Designing a nanobody against a phosphohistidine phosphatase

The target is a phosphohistidine phosphatase from Alphaproteobacteria. Its site combines helices bearing hydrophobic and acidic side chains with loops rich in charged and aromatic residues.

Target sequence: MKTLTLLRHAKAGWGERGSPDFDRPLNEKGRRAARAMGRAMRDAALGFDLVVASPAARVTETLEGAGEGYGTAFDPVWDRRAYLAAPEVLLEIVQATDDAVDTLLIVGHNPGLELLTLHLTSEEDGGELRAAVLEKYPTGTLAEIHLPVDRWRDAAEGKGTLRRFLRPRDLDAALGPDGD

Starting nanobody: QVQLQESGGGLVQPGGSLRLSCAASGFTVSSYIMYWVRQAPEKGLEWVSTISLTEEFIYYKDSVKGRFTVSRDNAKNTLYLQMNSLKPEDAAQYYCAKDPGGEYYDSDDDYYFDYRGQGTQVTVSS

The predicted pose of the binder on its target:
Amino acid sequence: MKTLTLLRHAKAGWGERGSPDFDRPLNEKGRRAARAMGRAMRDAALGFDLVVASPAARVTETLEGAGEGYGTAFDPVWDRRAYLAAPEVLLEIVQATDDAVDTLLIVGHNPGLELLTLHLTSEEDGGELRAAVLEKYPTGTLAEIHLPVDRWRDAAEGKGTLRRFLRPRDLDAALGPDGD
Amino acid sequence: QVQLQESGGGLVQPGGSLRLSCAASGFTVSSYIMYWVRQAPEKGLEWVSTISLTEEFIYYKDSVKGRFTVSRDNAKNTLYLQMNSLKPEDAAQYYCAKDPGGEYYDSDDDYYFDYRGQGTQVTVSS
Repeated sequence: MKTLTLLRHAKAGWGERGSPDFDRPLNEKGRRAARAMGRAMRDAALGFDLVVASPAARVTETLEGAGEGYGTAFDPVWDRRAYLAAPEVLLEIVQATDDAVDTLLIVGHNPGLELLTLHLTSEEDGGELRAAVLEKYPTGTLAEIHLPVDRWRDAAEGKGTLRRFLRPRDLDAALGPDGD
Repeated sequence: QVQLQESGGGLVQPGGSLRLSCAASGFTVSSYIMYWVRQAPEKGLEWVSTISLTEEFIYYKDSVKGRFTVSRDNAKNTLYLQMNSLKPEDAAQYYCAKDPGGEYYDSDDDYYFDYRGQGTQVTVSS
């Protein structure tokens, strides 16, 4: 059994004018959401043998905030390939993971995370959670996929079950979409 | 310069079929995530399907699944949407769109695309 967890970075703001997309920081709502998701991961007793993360500022800041809520810092492997990665690239990262790893966290960007989630799971096993992913995969959102495989290279279309889909609004109504 | 040109729309009876084409220039379609979206009169854009860099990642709105098929011809740099078993609710202006890449906003509403064509009209009437 392998467990893949996919975390989309929290809500970003606008950096300084003319600054690269790579450097865009979280906004205040995003920082609150990152801490809330960190607490949710701690309260659910989630642990990760490996964390792979896009090095973009908004991902870095998401992991910092999540670490505050989790109670200990995350120690990711920074992988530039995860920056704005297509789902094919993310799948390559998953399939190349050392089989000594049982629990993998990837922190990155859409649409790659949403599409990879849909790829690895089936409607028959995912039900309402998978329908929610298809509708929208918000910033700061965590998806947990259970893969009944012994090796990461065997992660393939439809083999996984979506077990969690936690959005910031599921943790705190104030962290949901802006009302105006 | 990115350009997309949709074609293949027309009038069809319920249960009929159409094949839409999206000819692209200024970029390689297999290098980007591509979308089909549609807009009925006085309604917003509605997502229809997504195809990523390979055909292993193809997804459809539930209401069209099993009836519509997206495909790509890399030699012609062209995206297709085969629409079978058409229903009156499928009537709309259809657009293909390119994922904008790294300057895209991370708002919860930002699946939208600056790069789409003029669209092609699909009309379904008895």

All structures and binding effects here come from computer modelling, not measurement. Numbering is sequential along each chain, not by an antibody scheme. Every edit is made to the nanobody, building on the running best, which is initially the starting design.

1. What does Ile33Thr do in CDR1, the first binding loop? The design is predicted to bind far worse than the start. Ile33 rests against target Pro111 and Leu115, whereas the variant has no reliable placement. Threonine is smaller and polar, so it probably covers this hydrophobic patch poorly.

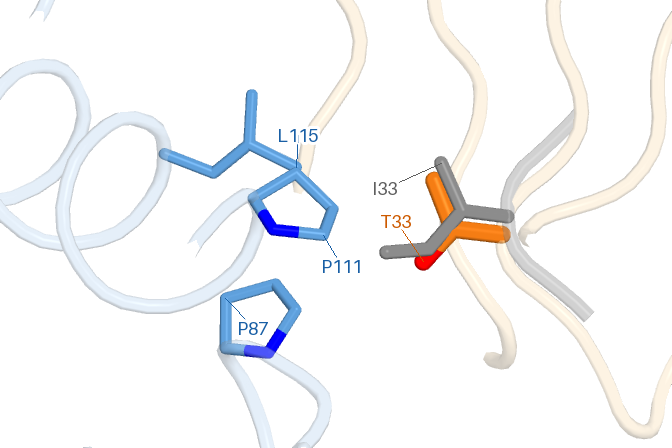
Ile33Thr, with the old side chain gray, the new one orange, and target Pro87, Pro111 and Leu115 blue. These views use one predicted model apiece and draw its polar contacts as dashes; the text counts only contacts that most of the models share.

2. How does Leu53His fare in CDR2? It underperforms badly in silico. Leu53 lies against target Ala86 and Glu88, and its backbone hydrogen-bonds to that glutamate. With histidine, the model cannot dock the nanobody convincingly, perhaps because a polar ring fits less well than leucine's branched hydrocarbon.

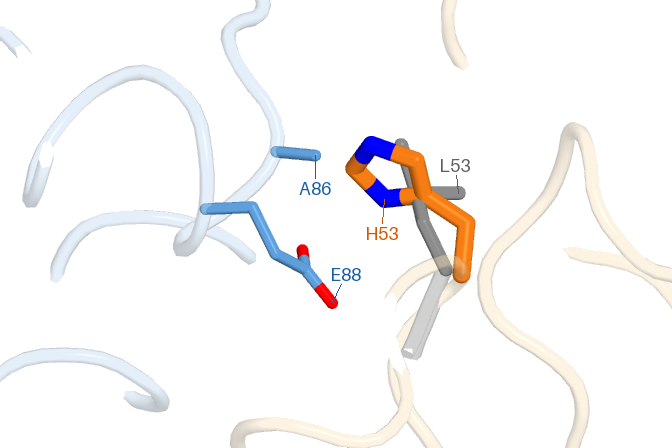
Leu53His laid onto the earlier pose, beside target Ala86 and Glu88.

3. What follows from Thr54Arg + Phe57Leu + Asp106Gln, spanning CDR2 and CDR3? The calculation strongly disfavors it. In the running best, Thr54 hydrogen-bonds to target Glu88, Phe57 nestles among target Pro87, Glu88, Leu116 and His119, and Asp106 grazes target Arg8 and Thr139. No dependable complex emerges, and this design alone cannot apportion the blame.

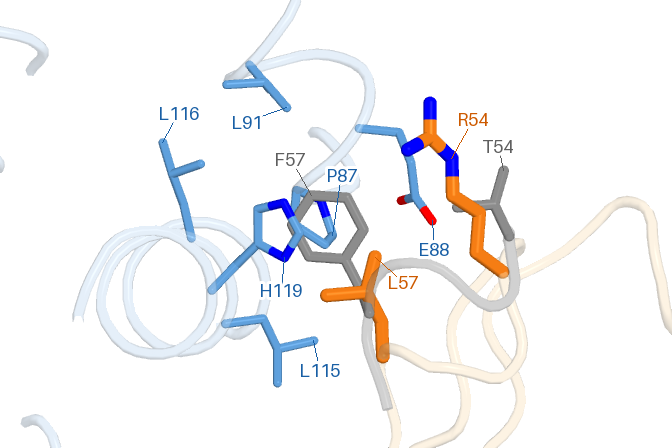
Thr54Arg and Phe57Leu near target Pro87, Glu88, Leu116 and His119.

4. And Thr54Ser alone? It is predicted to bind about as well, leaving the running best unchanged. Serine keeps the hydroxyl, along with the hydrogen bonds and packing to target Glu88, suggesting that threonine's methyl matters little. Elsewhere, binder Tyr111 gains a hydrogen bond to target Glu114.

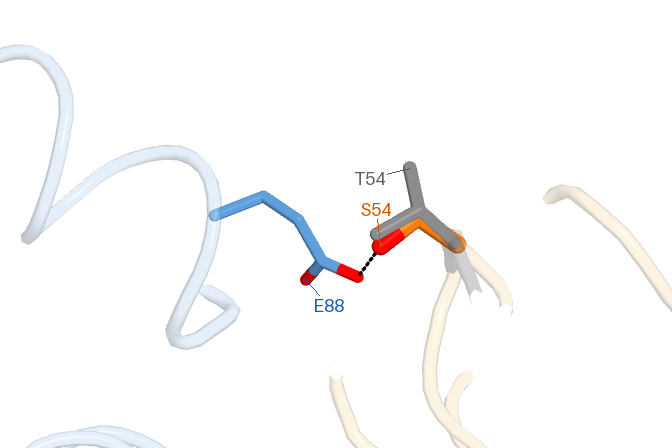
Thr54Ser beside target Glu88.

5. What is the effect of Ser52Asn in CDR2? A much weaker binder is expected. Ser52 sits against target Pro87 and hydrogen-bonds to target Glu88. Asparagine can also form hydrogen bonds, but the variant's position is uncertain, and its larger amide may not fit.

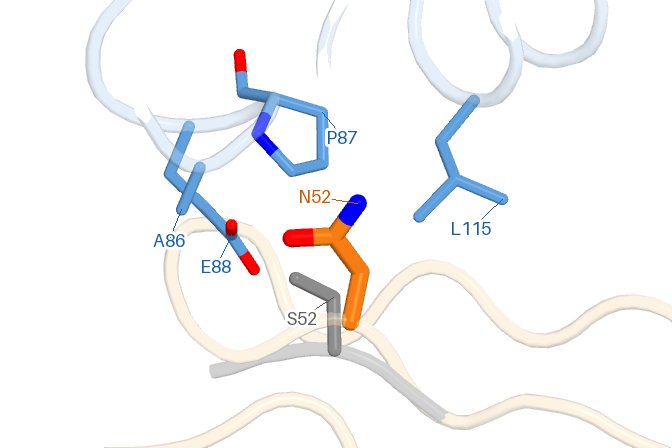
Ser52Asn laid onto the earlier pose, near target Pro87 and Glu88.

6. How does Leu53Asn + Glu56Ser + Gly101Trp compare? It is predicted to bind far worse. Beforehand, Leu53 touches target Ala86 and Glu88, the Glu56 backbone hydrogen-bonds to target His119, and CDR3's Gly101 brushes target Leu84. The new contacts cannot be trusted. Lost hydrophobic packing or tryptophan's bulk could each contribute.

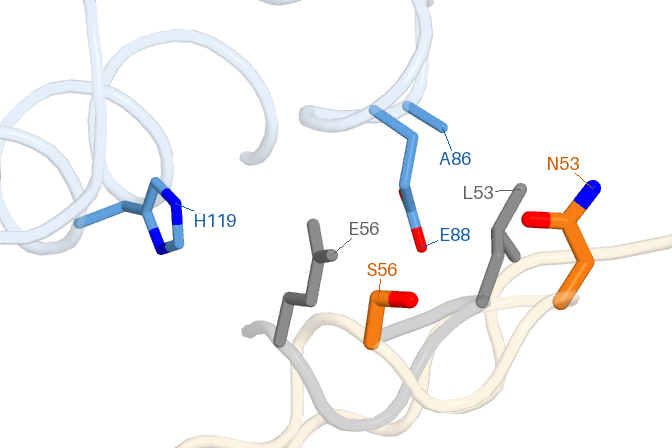
Leu53Asn and Glu56Ser with target Ala86, Glu88 and His119.

7. What about a hydrophobic side chain, with Ser52Leu? This design is heavily disfavored by the calculation, and its pose is unresolved. Leucine cannot reproduce serine's side-chain hydrogen bond to target Glu88, and it may crowd target Pro87.

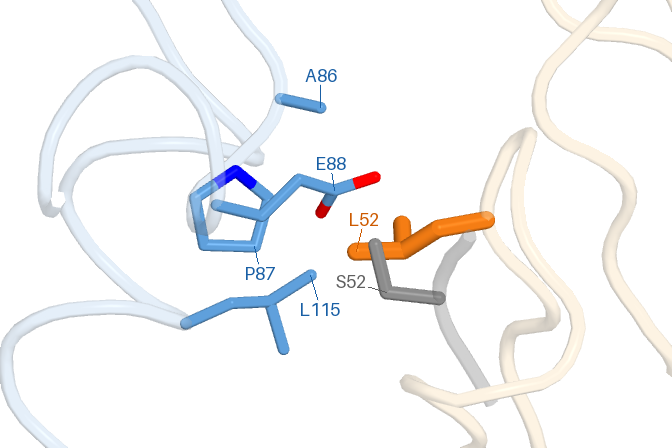
Ser52Leu near target Ala86, Pro87, Glu88 and Leu115.

8. Where does Glu56Leu + Phe57Arg + Tyr105Phe lead? It underperforms greatly in silico, with no credible docking. The edits put a charge where Phe57 meets a partly hydrophobic surface, alter its neighbor, and remove a hydroxyl from CDR3's Tyr105, which skims target Trp14 and Arg24. Losing the ring at 57 is a plausible cause, though it is not isolated here.

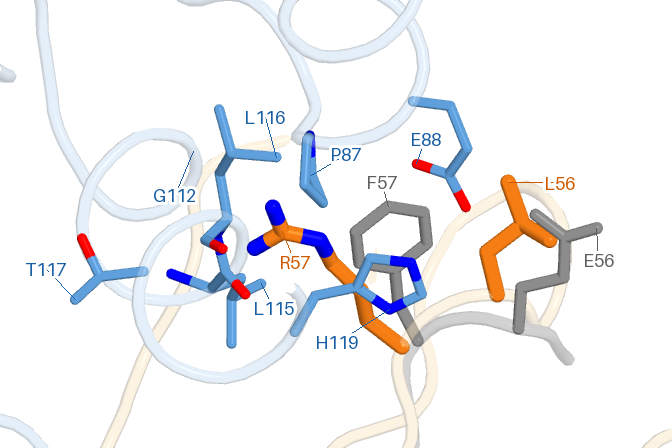
Glu56Leu and Phe57Arg laid onto the earlier pose, near target Pro87, Glu88, Leu116 and His119.

9. How does Ser52Gln behave? It is expected to be a much weaker binder, and the model settles on no clear arrangement. Three larger replacements, polar or not, now fare alike, which suggests that space beside target Pro87 and Glu88 is tight.

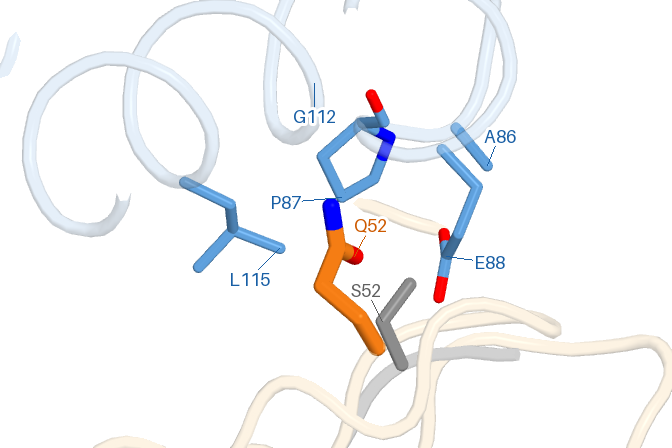
Ser52Gln laid onto the earlier pose, near target Pro87, Glu88 and Leu115.

10. What does Phe57Leu do by itself? Predicted binding is far worse, and the complex becomes uncertain. Leucine remains hydrophobic but probably cannot span target Pro87, Glu88, Leu116 and His119 as the flat ring does. This edit could account for design 3, although that does not clear its companions.

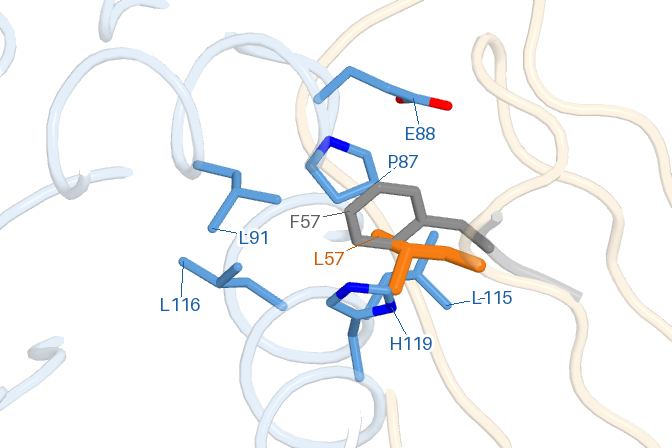
Phe57Leu laid onto the earlier pose, among target Pro87, Glu88, Leu116 and His119.

11. What happens with Tyr105Arg in CDR3? It outperforms the start in silico and becomes the running best. Tyrosine only skims target Trp14 and Arg24, while arginine lies against that tryptophan, possibly drawing on the attraction between a cation and an aromatic ring. Binder Asp110 also gains a salt bridge to target Lys136.

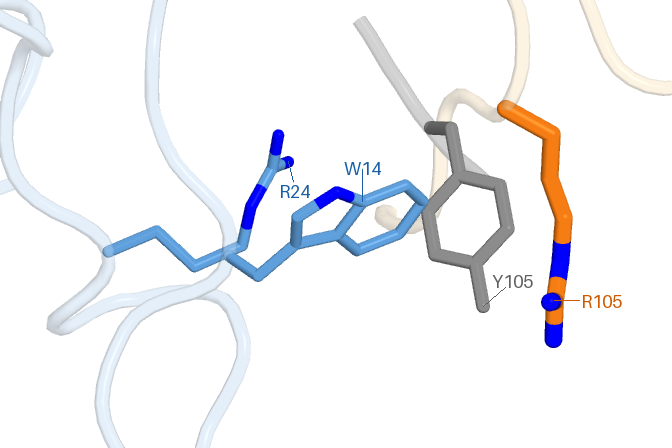
Tyr105Arg with target Trp14 and Arg24.

12. How does Gly102Ala + Glu103Asp + Tyr111Asn fare, all within CDR3? The calculation favors it, and all three edits carry forward. Light contacts at 102 move from target Asp21, Arg24 and Leu84 to target Asp21, Tyr83 and Leu84. Position 103 gives up a faint touch on target Asp21, and 111 loses packing on target Pro111 and a hydrogen bond to target Glu114. Neither keeps a steady partner, so the contacts do not explain the gain.

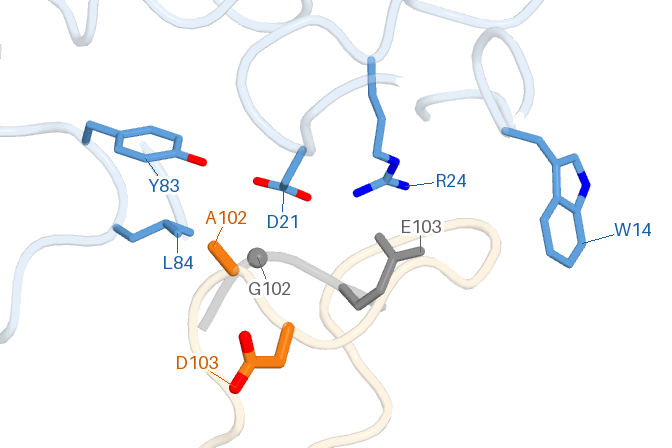
Gly102Ala and Glu103Asp near target Asp21, Arg24, Tyr83 and Leu84.

13. What comes of Leu53Met + Asp108Asn + Asp110Tyr? It is predicted to bind far worse than the running best, and the pose shifts. Met53 keeps target Ala86 but loses target Glu88. Salt bridges from Asp108 to target Lys11 and from Asp110 to target Arg8 vanish, leaving Asn108 against target Lys136 and Tyr110 grazing target Glu114 and Glu135. Binder Phe57 gains contact with target Leu116, but Ser52 leaves target Pro87, and Arg105 loses a hydrogen bond to the target's Ser19 backbone. Both lost charge pairing and a disturbed CDR2 may matter.

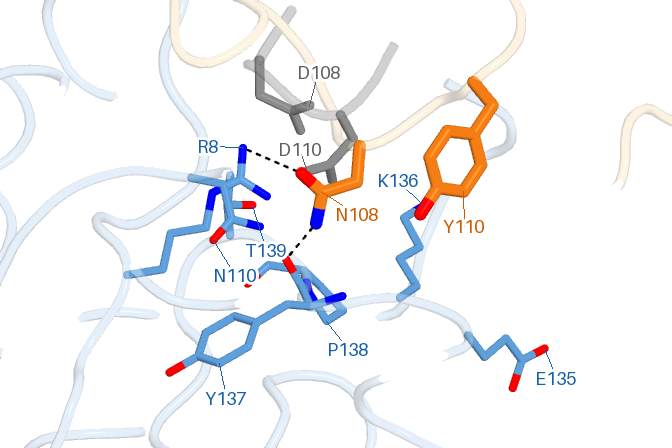
Asp108Asn and Asp110Tyr, with the old binder laid onto the new pose, near target Arg8, Glu135 and Lys136.

14. And Asp99Ile, early in CDR3? It is expected to be a weaker binder and is not kept. Both side chains contact target Pro111, so extra hydrophobicity brings no new partner, while binder Arg105 loses its bond to the target's Ser19 backbone. Aspartate may help shape the loop.

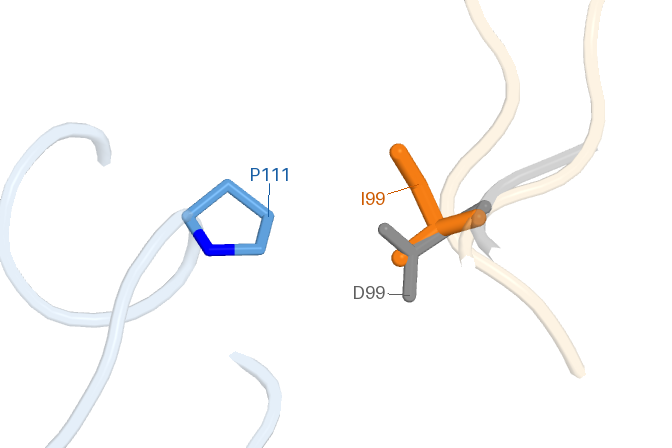
Asp99Ile beside target Pro111.

15. What does removing a CDR3 side chain with Asp106Gly do? The design is predicted to bind better and becomes the running best. Asp106 leans on target Trp14 and bonds through its backbone to target Arg24, while glycine merely brushes the tryptophan. Binder Asp108 gains a hydrogen bond to the target's Ala12 backbone, and the Asp109 backbone gains one to target Lys136. Meanwhile, Arg105 loses its bond to target Ser19, and Asp110 its salt bridge to target Arg8. Glycine's flexibility may let the loop settle more favorably overall.

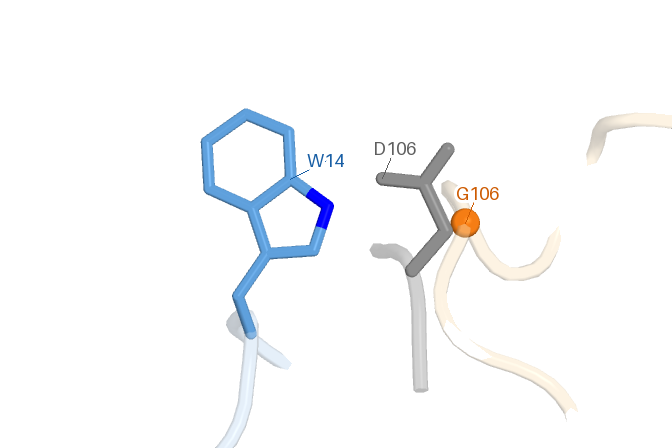
Asp106Gly beside target Trp14.

16. How does Thr54Arg + Glu56Leu + Tyr59Asp play out in CDR2? It underperforms severely in silico and yields no trustworthy pose. In the running best, Tyr59 lies along target Leu115, Leu118 and His119, hydrogen-bonding to the backbones of the first and last. Thr54 bonds to target Glu88, and the Glu56 backbone to target His119. A short acid seems ill suited to replacing tyrosine among leucines, but any of the edits could contribute.

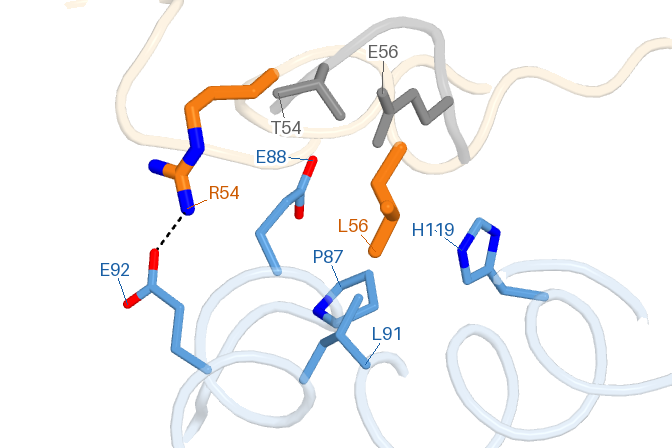
Thr54Arg and Glu56Leu near target Glu88, Leu91 and His119.

The overall best is design 15, carrying Gly102Ala + Glu103Asp + Tyr105Arg + Asp106Gly + Tyr111Asn. It is predicted to bind far better than the start, with a confidently modelled interface.

Final sequence: QVQLQESGGGLVQPGGSLRLSCAASGFTVSSYIMYWVRQAPEKGLEWVSTISLTEEFIYYKDSVKGRFTVSRDNAKNTLYLQMNSLKPEDAAQYYCAKDPGADYRGSDDDNYFDYRGQGTQVTVSS

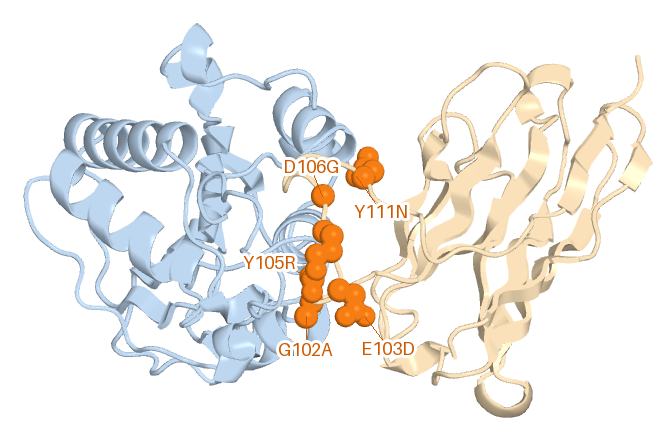
The final complex, with the target pale blue, the binder pale orange, and side chains that differ from the start as orange spheres.

Against the target's helices, the predictions favor keeping the original contacts. Target Glu88 is held by binder Ser52, Leu53 and a small hydroxyl residue, threonine or serine, at 54. Hydrophobic Ile33 and aromatic Phe57 and Tyr59 cover the surface around target Pro87, Pro111, Leu115 and His119. The calculation disfavors larger residues at 52, threonine at 33, histidine at 53 and leucine at 57, while Tyr59 is tested only alongside other edits.

Against the target's loops, the predictions favor adjusting CDR3, with arginine at 105 near target Trp14, glycine at 106, and Ala102, Asp103 and Asn111 as a group. They also support keeping binder Asp99 over isoleucine and, less certainly, the aspartates at 108 to 110, which face target Arg8, Arg24 and Lys136 as an acidic stretch, even though Asp110 ends up near the like-charged target Asp180.